A phenylalanine on a helix near the target's C-terminus is the landmark of this site, with aromatic and aliphatic side chains of the starting nanobody gathered around it. The target is a bacterial cupin type-2 domain-containing protein.

Target sequence: MQNRNHQTKEEKLHSFMEKLKKLKQRDNQNVSSDCLVVHSNDAIWLDSSVTGNPSEIGVLVDIPTKTMEFYLQRIPAHSSTDLQRHVHESIHYVIEGEGYSEIGDQIVKWSTGDFVYTPPWIWHRHYNSGDTDVRMLLIENSRLLDALDANRRESLGMISFKEYFKNN

Starting nanobody: EVQLVESGGGLVQPGGSLRLSCAASGRTGSAYYMGWFRQAPGQEREFVALIDWSGGITDYSDSAKGRFTISRDNAKNTVYLQMNSLKPEDTGVYFCAALRAGYPLTPYWGQGTQVTVSS

Residues are numbered sequentially along each chain, not by an antibody scheme. The phenylalanine is target F161, and its helix, which also carries K162, Y164 and F165, rests largely against the binder's framework and CDR3. Nearby, CDR2 meets target strands bearing H78, Y100 and I107. Every structure and effect described here is a computed prediction, and none has been confirmed by experiment. Each design adds substitutions to the best one so far, called the template.

The first design is Y33L+A101Y. Binder Y33, in CDR1, lies against target Y127 and F161, while A101, in CDR3, only grazes target L83, E102, R125 and Y127. The modelled interaction gets much weaker, and the starting nanobody remains the template. No reliable binding pose emerges, so there are no new contacts to read and neither substitution can be singled out.

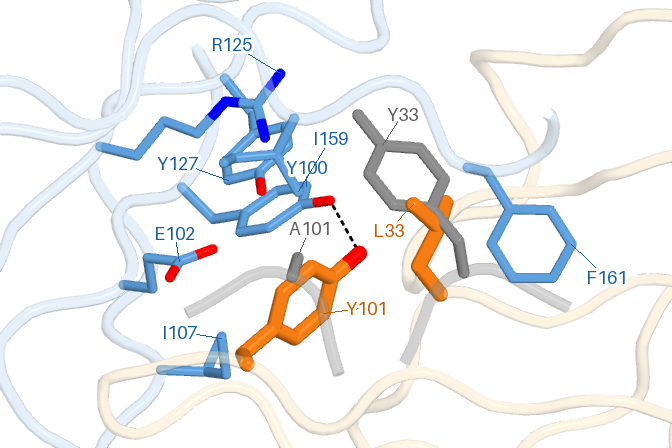
Binder Y33L and A101Y, with old side chains in gray, new ones in orange, and target residues including Y100, E102, Y127 and F161 in blue. Throughout, dashed lines are the polar contacts of just the one model drawn; some don't hold up in repeat predictions, and the text doesn't count them.

Y33L+L105R pairs the same CDR1 substitution with one at CDR3 L105, which touches target I159 and Y164. The modelled interaction is about unchanged, and the template stays. Binder L33 keeps target F161 but loses Y127. R105 still lies on target Y164 and forms a salt bridge with E102, though close to the target's positive R125. A gain at one position may be offsetting a loss at the other.

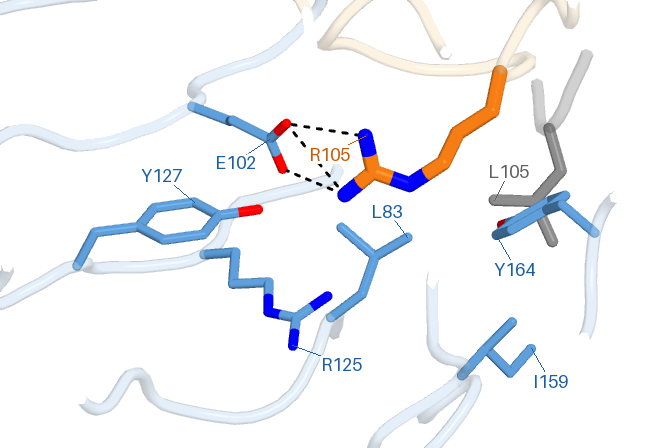
Binder L105R with target E102, R125, I159 and Y164.

A98G removes a methyl group from a CDR3 residue that only brushes target F161 and F165. The modelled interaction gets weaker, so alanine stays. G98 retains a faint contact with target F165, but contacts shift elsewhere: binder G102 loses its backbone hydrogen bond to target E102, and binder Y103 leaves target W123. Glycine's extra flexibility may let the loop settle differently.

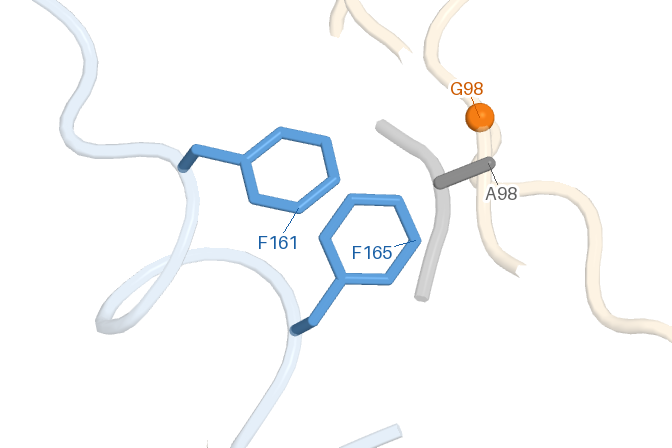
Binder A98G with target F161 and F165.

In CDR2, S54Y replaces a serine that sits against target Y100 and hydrogen-bonds to target S129. The result is a much weaker modelled interaction, and the substitution is dropped. The binder cannot be placed with confidence. One possibility is that a long, rigid ring does not fit the space between these target residues.

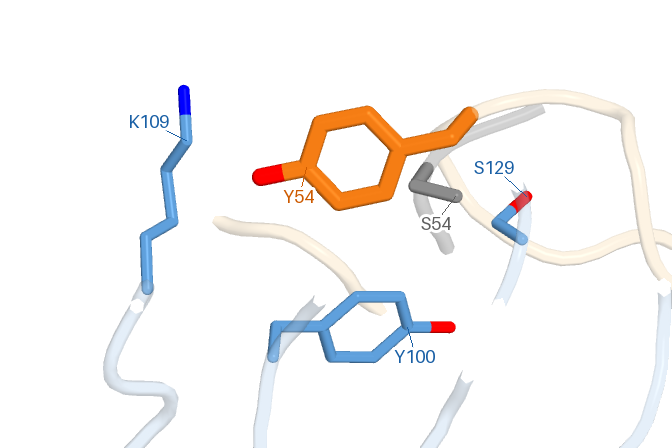
Binder S54Y with target Y100, K109 and S129.

S54I+A101Y+L105R changes that serine again, along with the alanine that skims the target's strands and the leucine on target I159 and Y164. The modelled interaction gets stronger, and this design becomes the template. Binder I54 rests on target Y100 and S129 without the old hydrogen bond. Binder Y101 hydrogen-bonds to target Y100 and packs against it, E102, I107 and Y127, while binder R105 again pairs with target E102. Filling the space beside the alanine and complementing an acidic group are plausible gains, but this design cannot divide the credit.

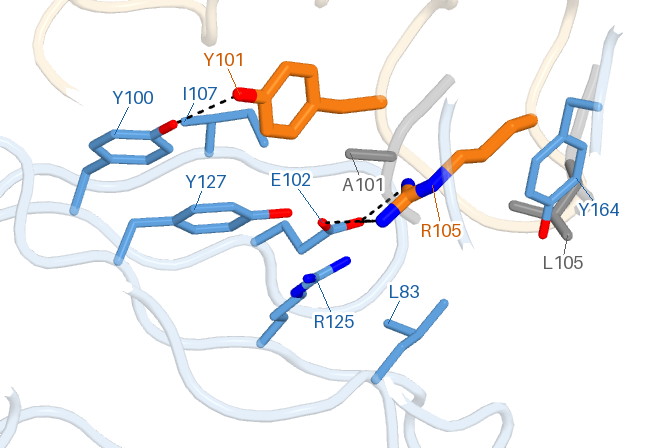
Binder A101Y and L105R with target Y100, E102, I107, R125, Y127 and Y164.

At the base of CDR3, A97T alters an alanine that now touches target F161 and F165. This makes the modelled interaction stronger, and T97 joins the template. The threonine lies against target F165 and gains no new partner, so the contacts do not explain the improvement. A slightly larger side chain may simply fit more snugly.

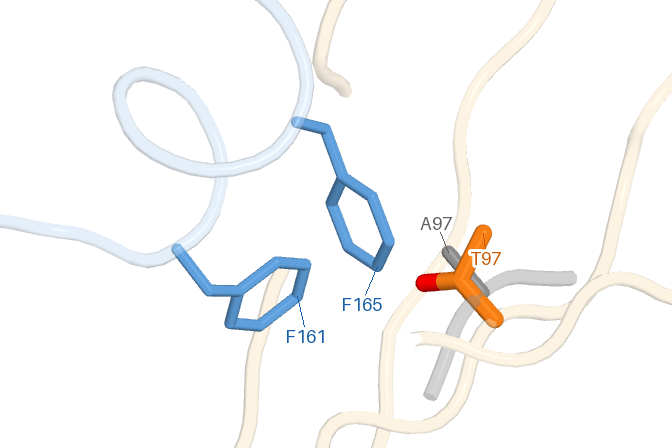
Binder A97T with target F161 and F165.

Next comes Y33K+G56P. In the template, binder Y33 contacts target Y127 and F161 and hydrogen-bonds to the former, while the backbone of G56 in CDR2 hydrogen-bonds to target H78 and S129. The modelled interaction gets far weaker, and neither substitution is kept. With no dependable pose, the cause is uncertain. Lysine would put a charge against an aromatic surface, and proline would restrict the backbone and remove its amide hydrogen.

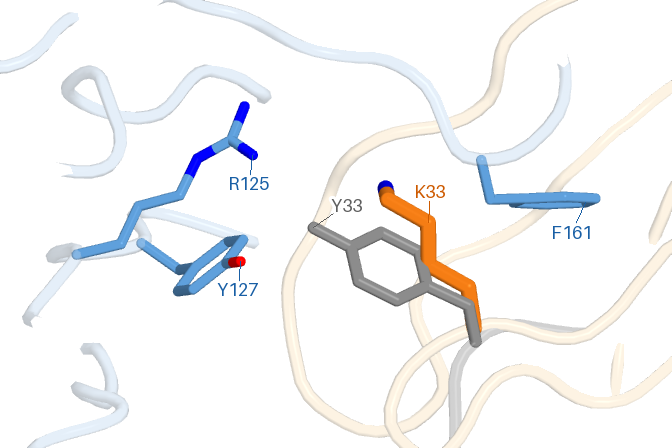
Binder Y33K, laid onto the template's pose, with target R125, Y127 and F161.

I54V+Y108F trims the isoleucine on target Y100 and S129 and removes the hydroxyl from a CDR3 tyrosine that scarcely reaches target F165. The modelled interaction holds about level, and the template is unchanged. V54 keeps the same partners, and F108 has no consistent contact with the target. Neither the extra carbon nor the hydroxyl appears to matter much.

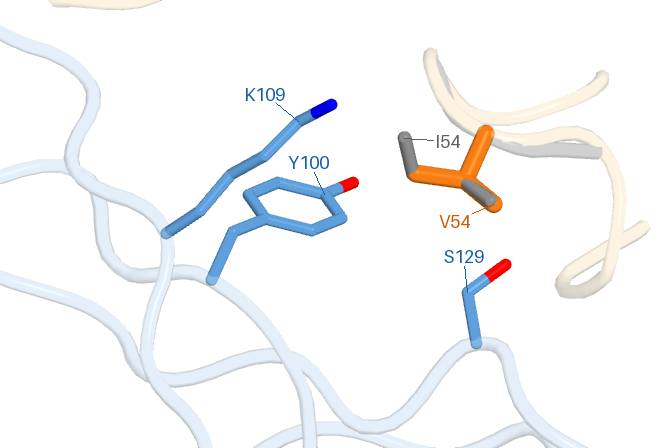
Binder I54V with target Y100, K109 and S129.

I54T+Y101I makes that same CDR2 position polar and replaces the tyrosine lodged among target Y100, E102, I107 and Y127. Here the modelled interaction becomes much weaker, and the design is set aside. No trustworthy pose is found. Isoleucine has neither tyrosine's flat ring nor its hydroxyl, which could account for the loss, though the threonine may contribute.

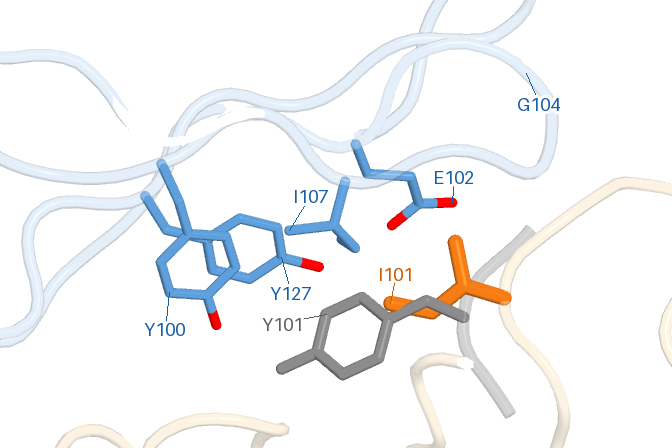
Binder Y101I with target Y100, E102, I107 and Y127.

L50A+P107S changes residues facing the target's helix: L50 in CDR2 touches target F161, and P107 in CDR3 touches target F165. The modelled interaction gets stronger, and both substitutions enter the template. A50 and S107 keep those same partners, so the contacts offer no clear reason. Less bulk or a freer CDR3 backbone might help the helix seat, but the two effects cannot be separated.

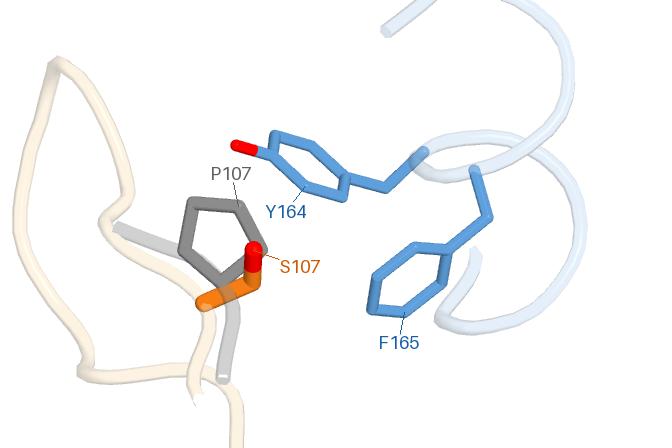
Binder P107S with target Y164 and F165.

R105L restores the original leucine. The arginine it replaces forms a salt bridge with target E102 near R125, and meets target Y164 through both packing and a backbone hydrogen bond. The modelled interaction gets much weaker, so arginine stays. L105 touches target I159 and Y164 but makes neither polar link. This single substitution shows that R105 matters in this template, probably because those links outweigh any repulsion from target R125.

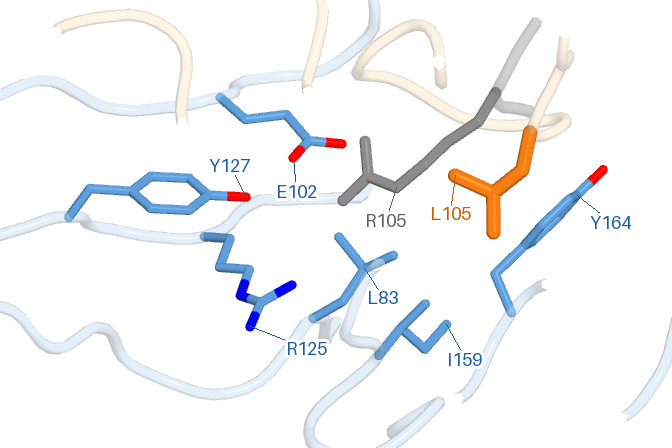
Binder R105L with target E102, R125, I159 and Y164.

In Y33W+L99V+Y103Q, the binder residues replaced are Y33 on target F161, L99 on target F161 and Y164, and Y103 on target W123 and L156. A far weaker modelled interaction follows, and the template stands. The pose is too uncertain to interpret. Enlarging one hydrophobic contact, shortening another and making the third polar could each disturb the fit.

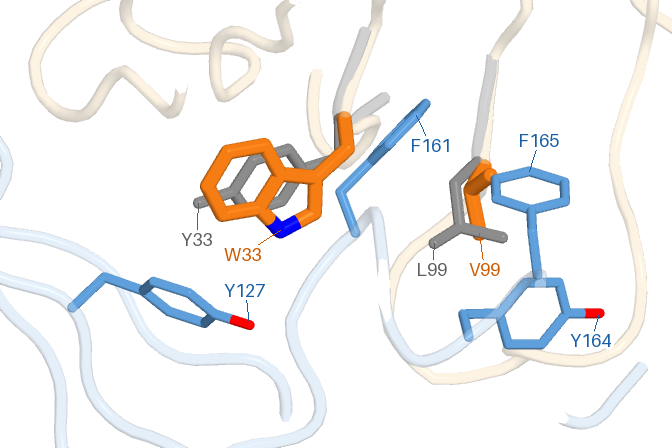
Binder Y33W and L99V, laid onto the template's pose, with target Y127, F161, Y164 and F165.

M34I+D52H+Y101V spans all the CDRs. Binder M34 hardly reaches target F161, D52 hydrogen-bonds to target Y100 and S129, and binder Y101 packs on the strands with its own hydrogen bond to target Y100. The modelled interaction gets much weaker, and nothing is carried forward. No convincing placement emerges. Disturbing both side chains that hydrogen-bond to target Y100 is a plausible cause, although M34I could also alter the nanobody's core.

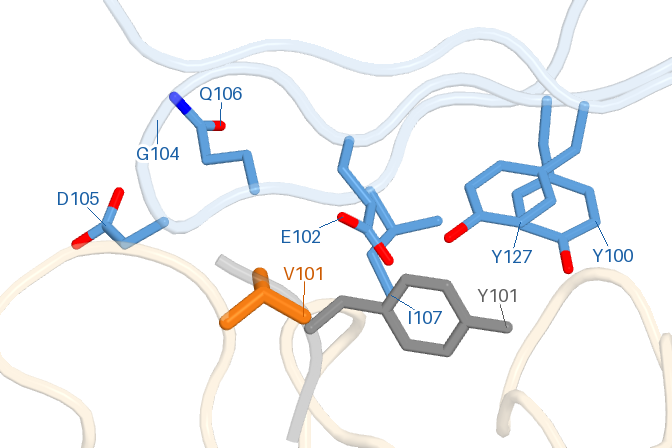
Binder Y101V with target Y100, E102, I107 and Y127.

G55I+Y101F+G102R takes the hydroxyl off the binder tyrosine bonded to target Y100 and replaces glycines at the margin. G55 skims target S129, and G102 skims target E102, G104 and D105. The modelled interaction is much weaker, leaving the template as it is. There is no reliable pose to inspect. The glycines may allow turns that larger residues resist, so the loss cannot be pinned on the missing hydroxyl.

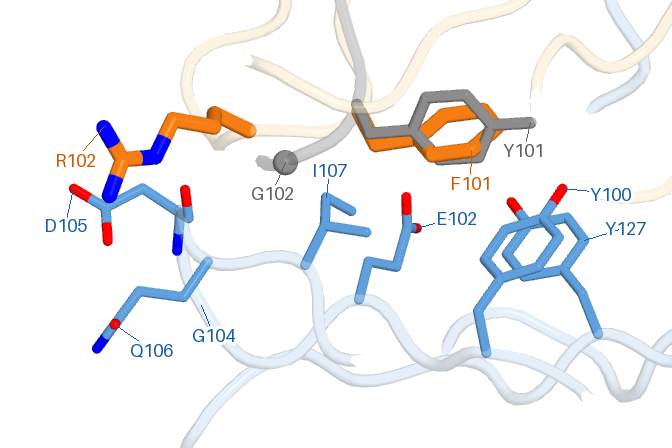
Binder Y101F and G102R, laid onto the template's pose, with target Y100, E102, G104 and D105.

D52E+Y101W enlarges both the aspartate bonded to target Y100 and S129 and the tyrosine set among target Y100, E102, I107 and Y127. Together they make the modelled interaction far weaker, and both are discarded. E52 keeps the hydrogen bond to target Y100 but loses S129, and W101 retains only target E102 and Y127. Binder W53 also stops packing against target Y100 and I107, which suggests that added bulk displaces CDR2.

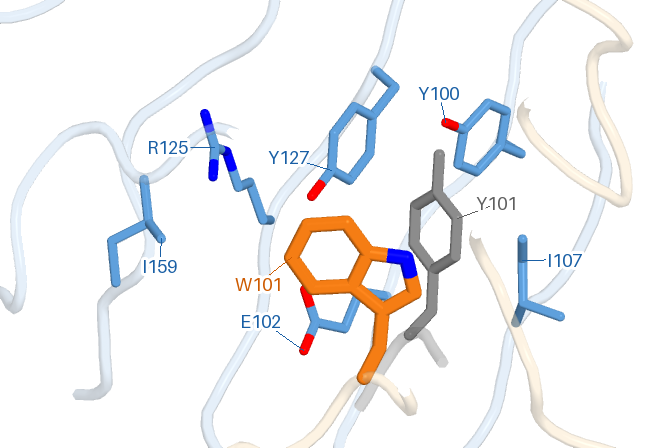
Binder Y101W with target Y100, E102, I107 and Y127.

L99F puts a ring in place of the CDR3 leucine that lies against target F161 and Y164. The modelled interaction gets much weaker, and leucine is retained. The binder no longer has a well-defined position. Since both side chains are hydrophobic, size or shape is the likely problem: a rigid ring may not fit beside the target's own rings.

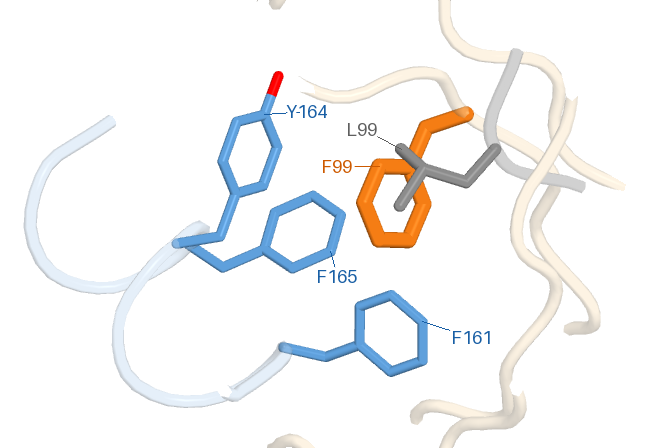
Binder L99F with target F161, Y164 and F165.

D52E by itself adds a methylene to the binder aspartate that hydrogen-bonds to target Y100 and S129. The modelled interaction becomes far weaker, so the template keeps D52. Glutamate still bonds to target Y100 but misses S129, and binder W53 again loses its packing on target Y100 and I107. A salt bridge gained between binder D59 and target K162 does not compensate. With charge unchanged, length seems decisive. D52E could thus explain the loss in D52E+Y101W, leaving tryptophan's own effect unknown.

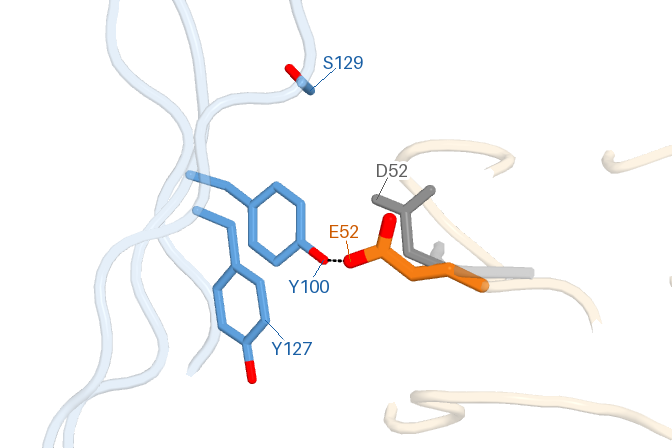
Binder D52E with target Y100, Y127 and S129.

T97V+Y103Q+R105Q lies wholly in CDR3. T97 now touches target F161 and F165, Y103 covers target W123 and L156, and R105 engages target E102 and Y164. The modelled interaction gets much weaker, and the template is retained. No pose is predicted with confidence. Losing the arginine's charge would fit the R105L result, but the other substitutions may share the cost.

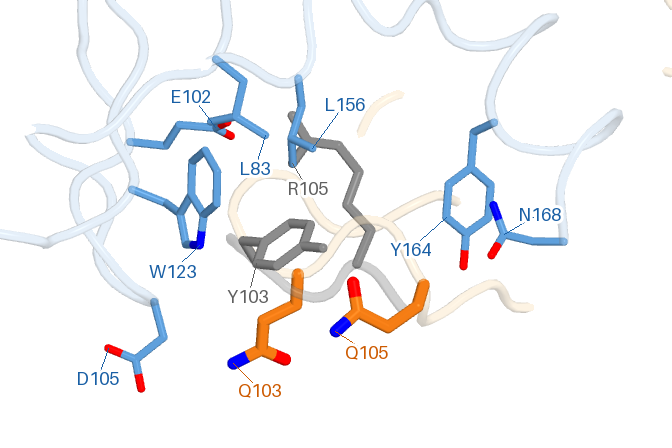
Binder R105Q and Y103Q, laid onto the template's pose, with target E102, W123, L156 and Y164.

The best design overall is therefore L50A+S54I+A97T+A101Y+L105R+P107S. Its modelled interaction is much stronger than the starting nanobody's, and its interface is predicted with confidence.

Final sequence: EVQLVESGGGLVQPGGSLRLSCAASGRTGSAYYMGWFRQAPGQEREFVAAIDWIGGITDYSDSAKGRFTISRDNAKNTVYLQMNSLKPEDTGVYFCTALRYGYPRTSYWGQGTQVTVSS

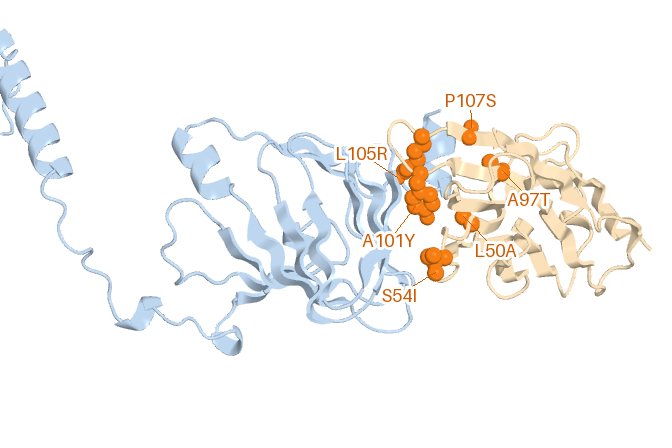
The whole final complex, with the target in pale blue, the binder in pale orange and the side chains that differ from the start as orange spheres.

Around the target's helix at F161, Y164 and F165, the predictions favor a closely fitted, largely hydrophobic surface. Binder Y33, F37, F47, L99 and W109 supply it, with smaller residues alongside: threonine at 97, and alanine at 50 together with serine at 107.

On the target's strands, they favor precisely placed polar groups. Binder position 52 is best served by a short aspartate that reaches both target Y100 and S129, next to the packing ring of binder W53. Position 105 favors arginine, which links target E102 and Y164. Single substitutions support both preferences. Tyrosine at binder 101 offers a ring and a hydrogen bond to target Y100, isoleucine or valine suits binder 54, and binder Y103 covers target W123 and L156, though the evidence for these comes from combined substitutions.

In the binder, the predictions argue against tyrosine at 54, phenylalanine at 99, a longer acid at 52, glycine at 98 and a return to leucine at 105. Less conclusively, they discourage replacing Y33, Y101, Y103 or the loop glycines at 55, 56 and 102.